# Editing a minibinder against a cyanobacterial DUF433 protein

The starting design was a helical minibinder of 84 residues, modelled with its second and third helices against a DUF433 domain-containing protein from Cyanophyceae. Every structure and binding outcome here came from computation rather than experiment.

Target sequence: MTNQPAKTNWKYLEPSPNSWRKQLYLKGTRIKASVIYSDMIVNEMSEADALYNWDFPLEAIHEIIEYCQTHQELLQSEALEERRRLEAKGVIIS

Starting design: MEEERLLKLMKKIKDLLLKIKNSNPEEAIKYLREFRYVRQSFIEDFLEAPSVSEEIIPFVSILFKPGFSKKELRELIEYFAKNQ

Modelled complex:
């Protein structure tokens, strides 16, 4: 019984049912919400920049920002686990 | 099976990076968008694969950089252009 009272009717985001990741993905793609969010931060993208670079509807960009801003602990946890899994398979991350 | 898919994606990524290098900015944006999608598919497939050849692991190390910026993309393109 681990139900969150958070928003659950995302129009552009969906879970990946067979993934170890719990974060949401852009519907119909294999792109994690965190990837788009991180891209915007690292490259100092405006919403218009993100729209141009990713070719998503602006409403989808807004959902990604809202989702990631409200799930920071989850995203941080999964980034650490991703690094661990890559390193366990022999990837060197510097 | 999954290793064969990884090798095809690896080749696709290399081809996309060359196209980005050799295209004007308006053409390059299409390849860059595709590169972003293919890169994510590749990483997810790699993590799901039970075993991979030694050839793939160094490629993942080069491809997966935290904070993948525009500068890092340019460096990646130059790396593959040199080591062809």
């Amino acid at each position: 019984m681990t139900n969150q009272p958070a928003k659950t009717n995302w129009k552009y985001l969906e879970p990946s049912p067979n993934s170890w990741r719990k974060q949401l993905y852009l519907k119909g793609t294999r792109i994690k919400a965190s990837v788009i969010y991180s891209d915007m931060i690292v490259n100092e993208m405006s919403e218009a920049d993100a729209l141009y670079n990713w070719d998503f509807p602006l409403e989808a960009i807004h959902e990604i920002i809202e989702y990631c801003q409200t799930h920071q602990e989850l995203l941080q946890s999964e980034a650490l686990e991703e690094r661990r899994r890559l390193e366990a398979k022999g990837v060197i991350i510097s | 099976m999954e290793e064969e898919r990884l090798l095809k994606l690896m080749k696709k990524i290399k081809d996309l990076l060359l196209k980005i290098k050799n295209s004007n900015p308006e053409e390059a944006i299409k390849y860059l968008r595709e590169f972003r999608y293919v890169r994510q598919s590749f990483i997810e497939d790699f993590l799901e694969a039970p075993s991979v050849s030694e050839e793939i692991i160094p490629f993942v190390s080069i491809l997966f950089k935290p904070g993948f910026s525009k500068k890092e993309l340019r460096e990646l393109i130059e790396y593959f252009a040199k080591n062809q």

Helix 2 supplied most of the interface. It ran from a polar patch around the target's Asp39, Asn53 and Asp55, past basic Arg21 and Arg30, to a hydrophobic surface around Leu86 and Val91. Helix 3 lay against the target's C-terminal tail. Each round edited the parent sequence, meaning the best binder so far, and was judged against it. Only improvements were carried forward.

## Helix 2 and the surface it shares with helix 3

Round 1 made Q40E in the middle of helix 2, where the glutamine rested against the target's Ile31 and Val35. The affinity prediction came back flat. The glutamate kept both contacts, and both it and binder Glu44 formed salt bridges to target Lys32. The cost of desolvating the charges may have offset their attraction.

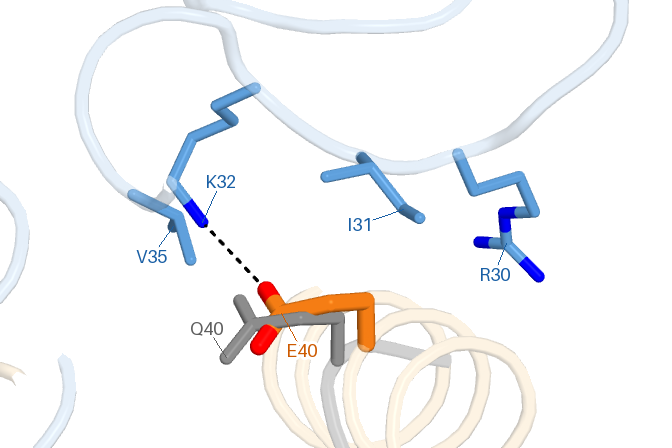
Q40E beside target Ile31, Lys32 and Val35, with the old side chain in gray, the new one in orange and target residues in blue. Each close-up shows one of several predicted models, with close polar atoms joined by dashes; a bond that most other predictions lack is treated as absent in the text.

Round 2 tried F46W, at a helix 2 phenylalanine that lay against the target's Leu86, Lys89 and Val91 and made a backbone hydrogen bond to Lys89. The edit was computed to be strongly unfavorable. Tryptophan kept those contacts, but on helix 3, Ile57 lost target Gly90 and Ser61 lost its hydrogen bond to target Ile92. The larger ring may have wedged that helix away from the tail.

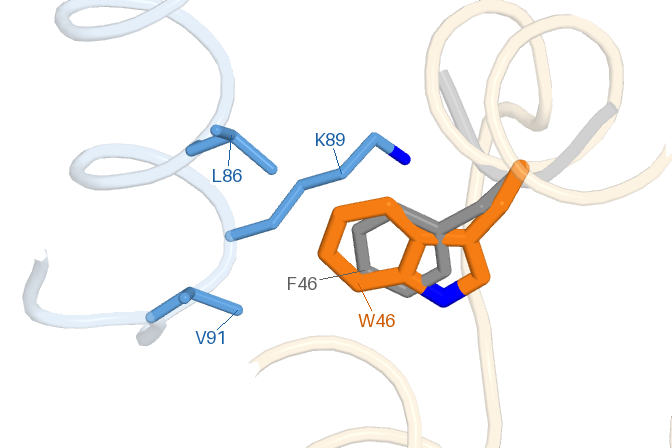
F46W with target Leu86, Lys89 and Val91.

Round 3 introduced S41K, where the helix 2 serine touched target Arg30. The upshot was a variant predicted to bind about as well as the parent sequence. Lysine placed a positive charge beside Arg30, while binder Glu48 gained a salt bridge to that arginine and binder Arg36 lost its bridge to target Asp39. Gains and losses plausibly cancelled.

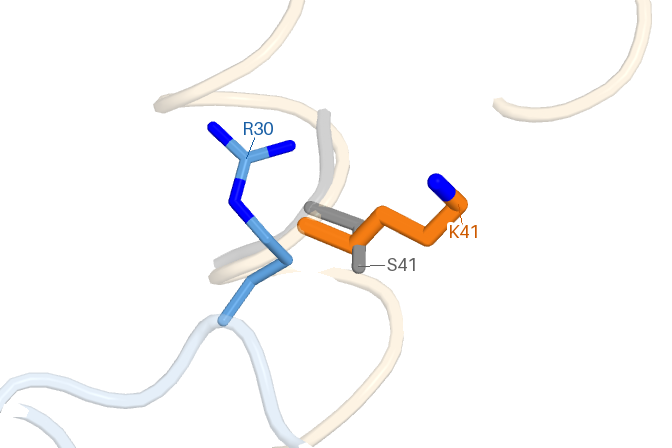
S41K next to target Arg30.

Round 4 combined R33K/I57K/V60M/F64I. On helix 2, Arg33 had paired with target Asp55 and hydrogen-bonded to the backbone of target Tyr52. On helix 3, Ile57 had touched target Gly90 and Val91, Val60 had touched Val91, and Phe64 had met target Glu82, Leu86 and Ile93. The set left the binder neither tighter nor looser in the model. Lys33 preserved the salt bridge and Met60 reached Leu86, but Lys57 only grazed the target and Ile64 kept just Leu86. Opposing effects could have been hidden in the combination.

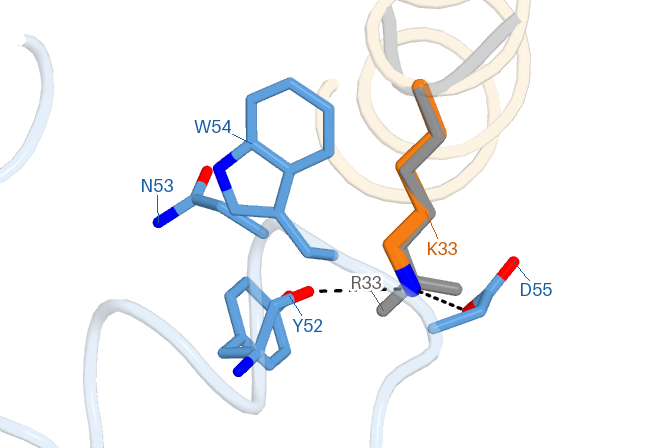
R33K with target Tyr52, Asn53 and Asp55.

Round 5 returned to the serine beside target Arg30 with S41Y. Predicted affinity stayed about the same. Tyrosine covered both Arg30 and target Ile31, while binder Glu44 lost its hydrogen bond to target Tyr25. With serine, lysine and tyrosine all comparable, position 41 appeared permissive.

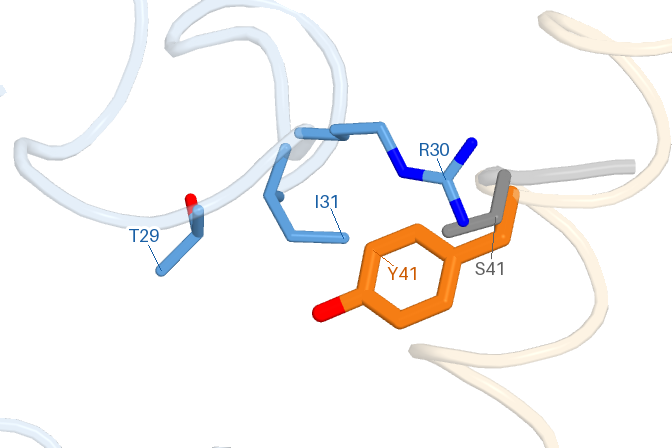
S41Y alongside target Thr29, Arg30 and Ile31.

Round 6 made L47Y near the end of helix 2, where leucine sat against the target's Arg85 and Leu86. The affinity prediction came back sharply down. Tyrosine additionally reached target Arg21 and Glu82, but binder Phe64 lost Glu82 and binder Ile57 lost target Gly90. As with F46W, extra bulk seemed to disturb the seating of helix 3.

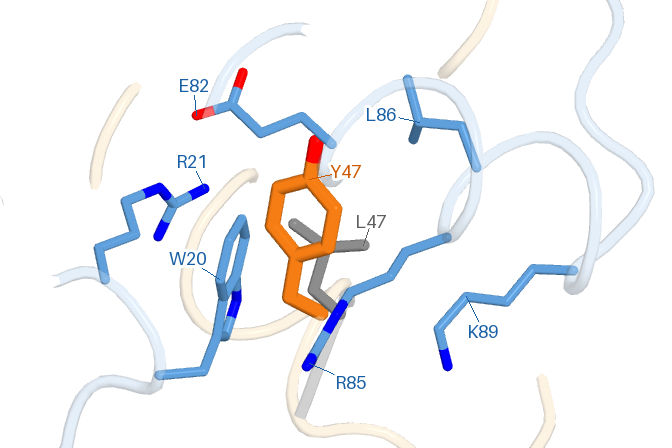
L47Y among target Arg21, Glu82, Arg85 and Leu86.

Round 7 combined Y37A/E48K/S61E/S69L. Tyr37, on helix 2, had leaned on the target's Thr29, Ile31 and Phe56, and Ser61 had bonded to the backbone of target Ile92. Glu48 only brushed target Arg30, as the loop residue Ser69 did target Val42 and Asn43. The combination was computed to be unfavorable. Ala37 retained only Ile31, Glu61 kept the hydrogen bond, and Lys48 and Leu69 made little or no contact. Binder Lys70 also lost its backbone bond to Asn43. Thinner packing may have mattered, but no single edit could be blamed.

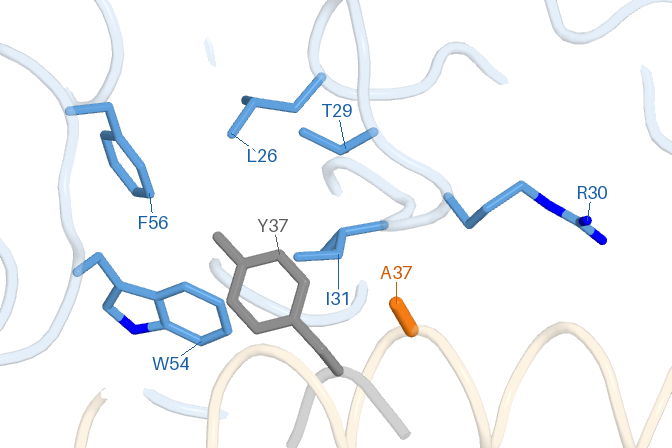
Y37A with target Thr29, Ile31 and Phe56.

Round 8 brought Y37I/P50S/I62L/F64Q. It replaced the same tyrosine, along with the phenylalanine facing target Glu82, Leu86 and Ile93. Neither Pro50, in a loop, nor Ile62, on helix 3, had a lasting target contact. This variant turned out to bind better in the prediction, and it became the parent sequence. Ile37 touched only target Ile31, Gln64 touched Leu86 and Ile93, and Ser50 and Leu62 stayed off the interface. The contacts did not explain the gain, and the credit belonged to the set as a whole.

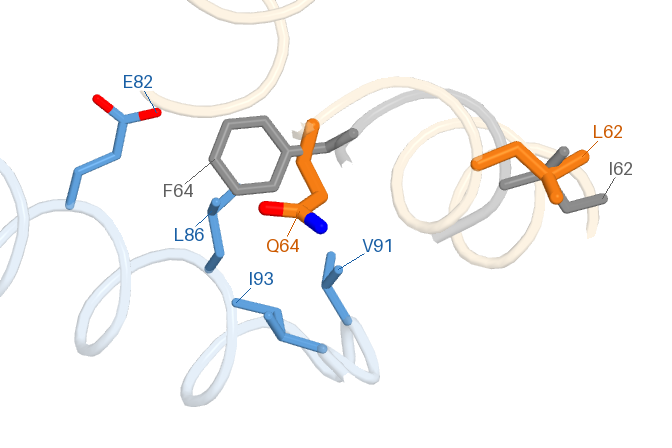
F64Q and I62L, shown with target Glu82, Leu86, Val91 and Ile93.

## Charged and nonpolar contacts along helix 2

Round 9 made E44R, at a glutamate that formed a salt bridge with target Arg21 but also lay near the like charge of target Glu82. The edit was expected to make a looser binder. The bridge disappeared, and the new arginine lay against target Arg30. This basic patch apparently suited an acid despite the nearby Glu82.

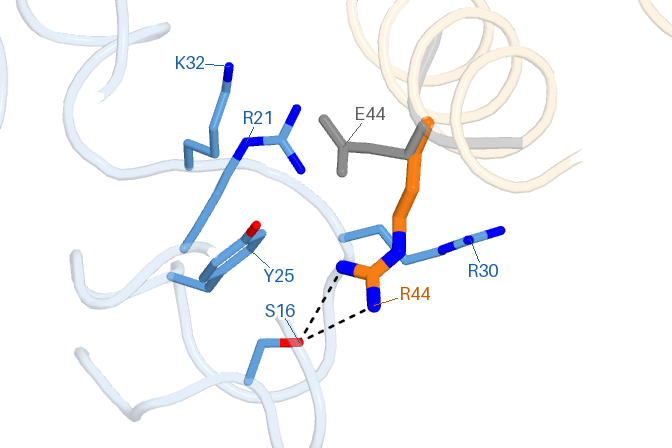
E44R with target Arg21, Tyr25, Arg30 and Lys32.

Round 10 tried E48D, shortening a side chain that only skimmed the target's Asn18 and Arg30. Predicted affinity was essentially unchanged. Aspartate remained at the fringe of Arg30, and binder Glu44 regained its bond to target Tyr25. Position 48 was probably too peripheral for the shortening to matter.

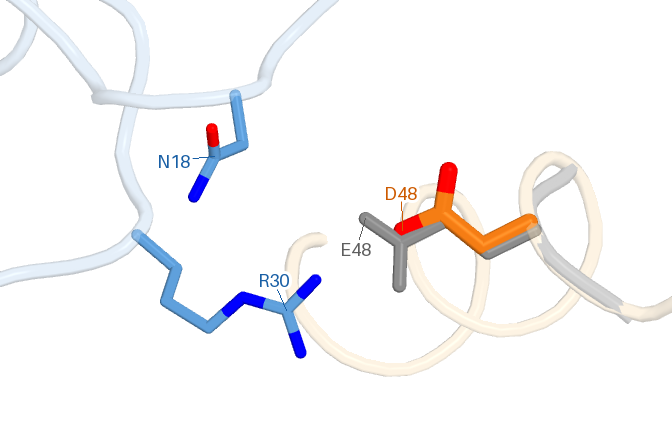
E48D near target Asn18 and Arg30.

Round 11 repeated Q40E in the newer parent sequence, where the glutamine touched only target Val35. The affinity prediction again read flat. Binder Glu40 and Glu44 both paired with target Lys32, as before. In two backgrounds, then, extra salt bridges brought no clear computed benefit.

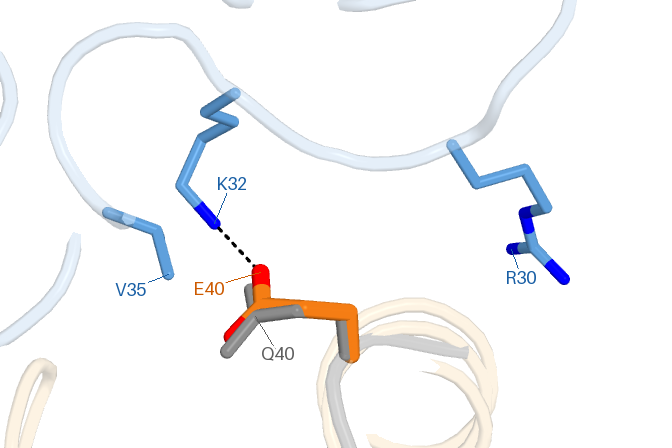
Q40E with target Arg30, Lys32 and Val35.

Round 12 made I37W, where isoleucine rested on target Ile31. The modelled effect on binding was unfavorable. Tryptophan found no partner beyond Ile31, although binder Glu48 gained a salt bridge to target Arg30. The large ring may have been awkward to accommodate, but the contacts showed no clear cause.

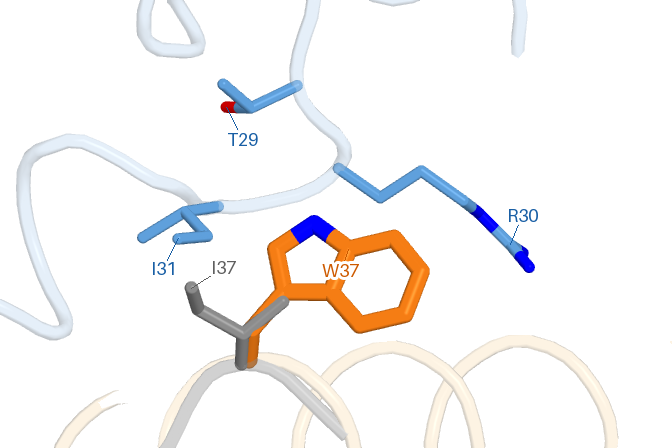
I37W beside target Thr29, Arg30 and Ile31.

Round 13 combined R33N/Q40V/F46M/F68K. Arg33 had held target Tyr52 and Asp55, Gln40 had touched target Val35, and Phe46 had spanned target Leu86, Lys89 and Val91. In the loop after helix 3, the backbone of Phe68 had bonded to target Asn43. What emerged was a variant predicted to bind far worse. Val40 kept its contact, but Asn33 traded its partners for target Asn53, to which binder Arg36 lost its hydrogen bonds. Met46 retained only Lys89, and Lys68 lost the backbone bond. Losses at both ends of the interface probably added up.

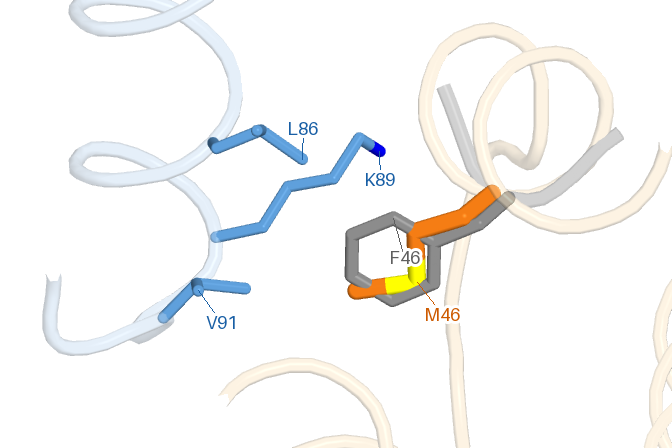
F46M facing target Leu86, Lys89 and Val91.

Round 14 made R36K. The arginine had formed a salt bridge with target Asp39, hydrogen-bonded to both backbone and side chain of target Asn53, and lain against target Trp54. The edit gave a tighter binder in the model and joined the parent sequence. Lysine kept the bridge, the backbone bond and the Trp54 contact, while binder Arg33 now settled against Asn53. Perhaps the smaller charged group served the acidic site while leaving its neighbor more room.

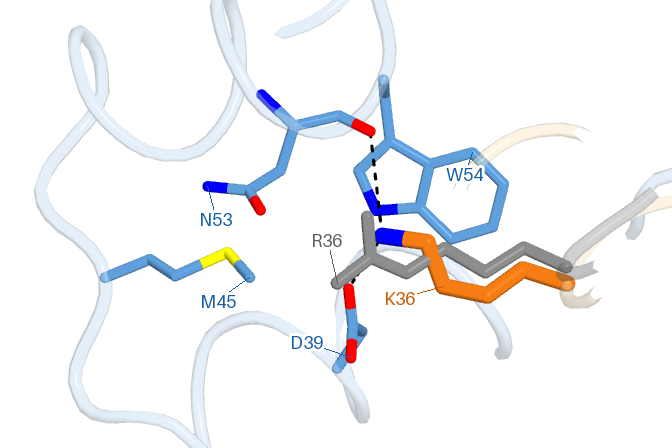
R36K among target Asp39, Asn53 and Trp54.

Round 15 tried F46R, replacing the ring that lay across target Leu86, Lys89 and Val91. Predicted affinity went down. Arginine bonded to the backbone of Lys89, but it brought like charges together and gave up Leu86 and Val91. New hydrogen bonds elsewhere apparently could not make up for that hydrophobic packing.

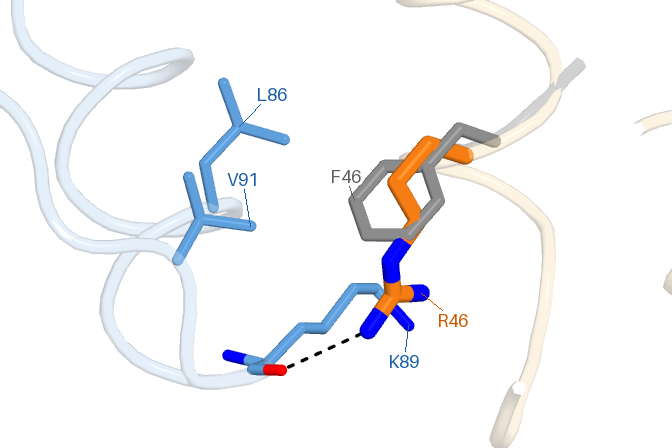
F46R with target Leu86, Lys89 and Val91.

Round 16 combined R33M/E44W/V60R/S61Q. Arg33 and Glu44 had made salt bridges to target Asp55 and Arg21, respectively, while Val60 touched target Val91 and Ser61 bonded to the backbone of target Ile92. The affinity prediction came back steeply down. The complex could not be placed reliably, so no new contacts could be read. Removing two salt bridges while charging a nonpolar contact was a plausible cause, though the edits could not be separated.

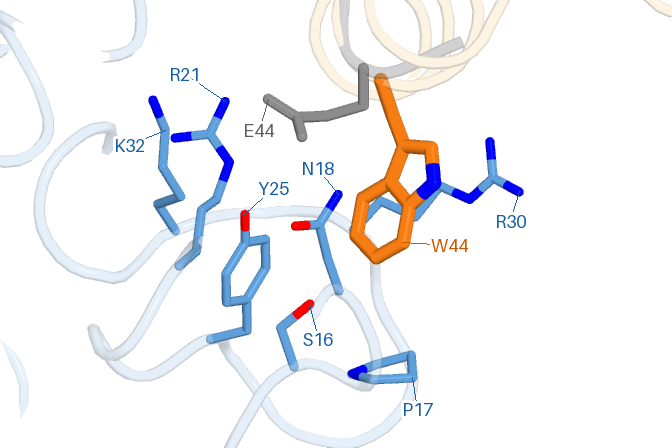
E44W with target Arg21, Tyr25, Arg30 and Lys32.

## The loop after helix 3, the basic patch and the tail

Round 17 made G67A in the loop after helix 3, where glycine scarcely reached target Val42. The edit was computed to be favorable and was carried forward. Alanine nestled against the target's Ser38, Asp39 and Val42, binder Pro66 also met Ser38, and binder Glu44 recovered its bond to target Tyr25. The methyl group probably filled a small gap against the target helix, and it may also have steadied the loop.

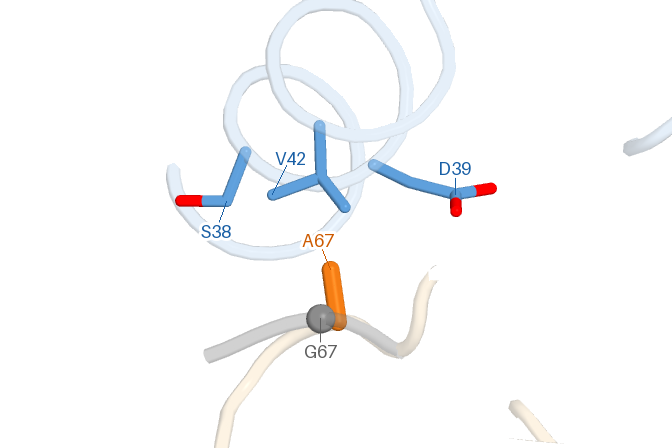
G67A beside target Ser38, Asp39 and Val42.

Round 18 introduced E44P, at the helix 2 glutamate that engaged target Arg21 and Tyr25. Here the result was weaker predicted binding. Proline lost both interactions and only grazed target Arg30, while binder Ile37 came off target Ile31. As with E44R, losing the acid was a likely cause, and proline may also have distorted the helix.

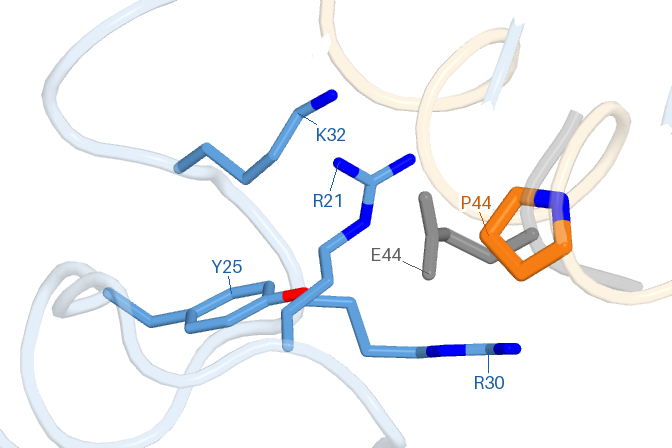
E44P near target Arg21, Tyr25 and Arg30.

Round 19 made Q64L on helix 3, where the glutamine now touched only target Ile93. The edit was predicted to loosen binding relative to the parent sequence. Leucine added target Leu86, but binder Lys36 and Glu44 lost their hydrogen bonds to target Asn53 and Tyr25, and binder Leu47 lost target Glu82. The extra local packing may have come at the price of shifting helix 2.

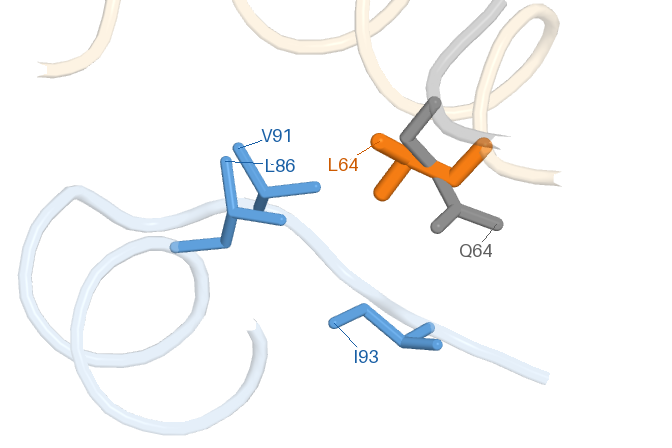
Q64L with target Leu86, Val91 and Ile93.

## The interface as a whole

The best design was the one from round 17, carrying R36K/Y37I/P50S/I62L/F64Q/G67A. Its predicted binding was far better than that of the starting design, and its interface was modelled with confidence.

Final sequence: MEEERLLKLMKKIKDLLLKIKNSNPEEAIKYLREFKIVRQSFIEDFLEASSVSEEIIPFVSLLQKPAFSKKELRELIEYFAKNQ

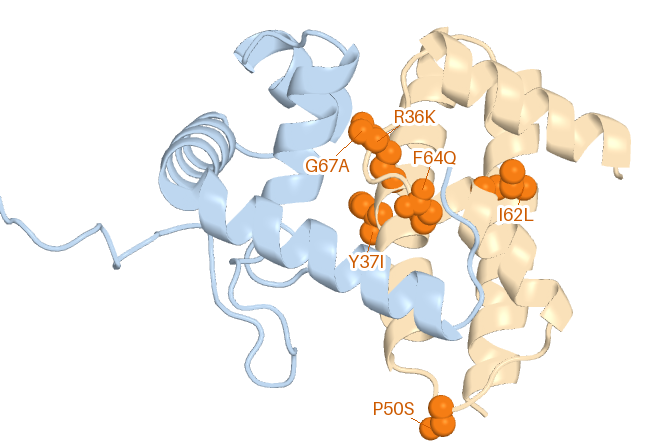
The final complex, with the target in pale blue, the binder in pale orange and side chains that differ from the start as orange spheres.

The predictions favored a helix 2 that matched the target's charges. That meant positive side chains at binder positions 33 and 36, facing target Asp55 and Asp39, with lysine preferred at 36. It also meant glutamate at 44, facing target Arg21. Binder Asp45 paired with target Arg30 and binder Ile29 lay on target Tyr52 and Asn53, though neither was ever edited.

Around target Leu86 and Val91, the models favored keeping binder Phe46 and Leu47, with Ile57, Val60 and Ser61 holding helix 3 along the tail. They preferred isoleucine to tryptophan at 37, glutamine to leucine at 64, and alanine to glycine at 67. Positions 40, 41 and 48 tolerated the single edits tried there, without clear gain. The changes to avoid, by these predictions, were larger aromatic side chains at 46 or 47, a positive charge at 46, and loss of the acid at 44.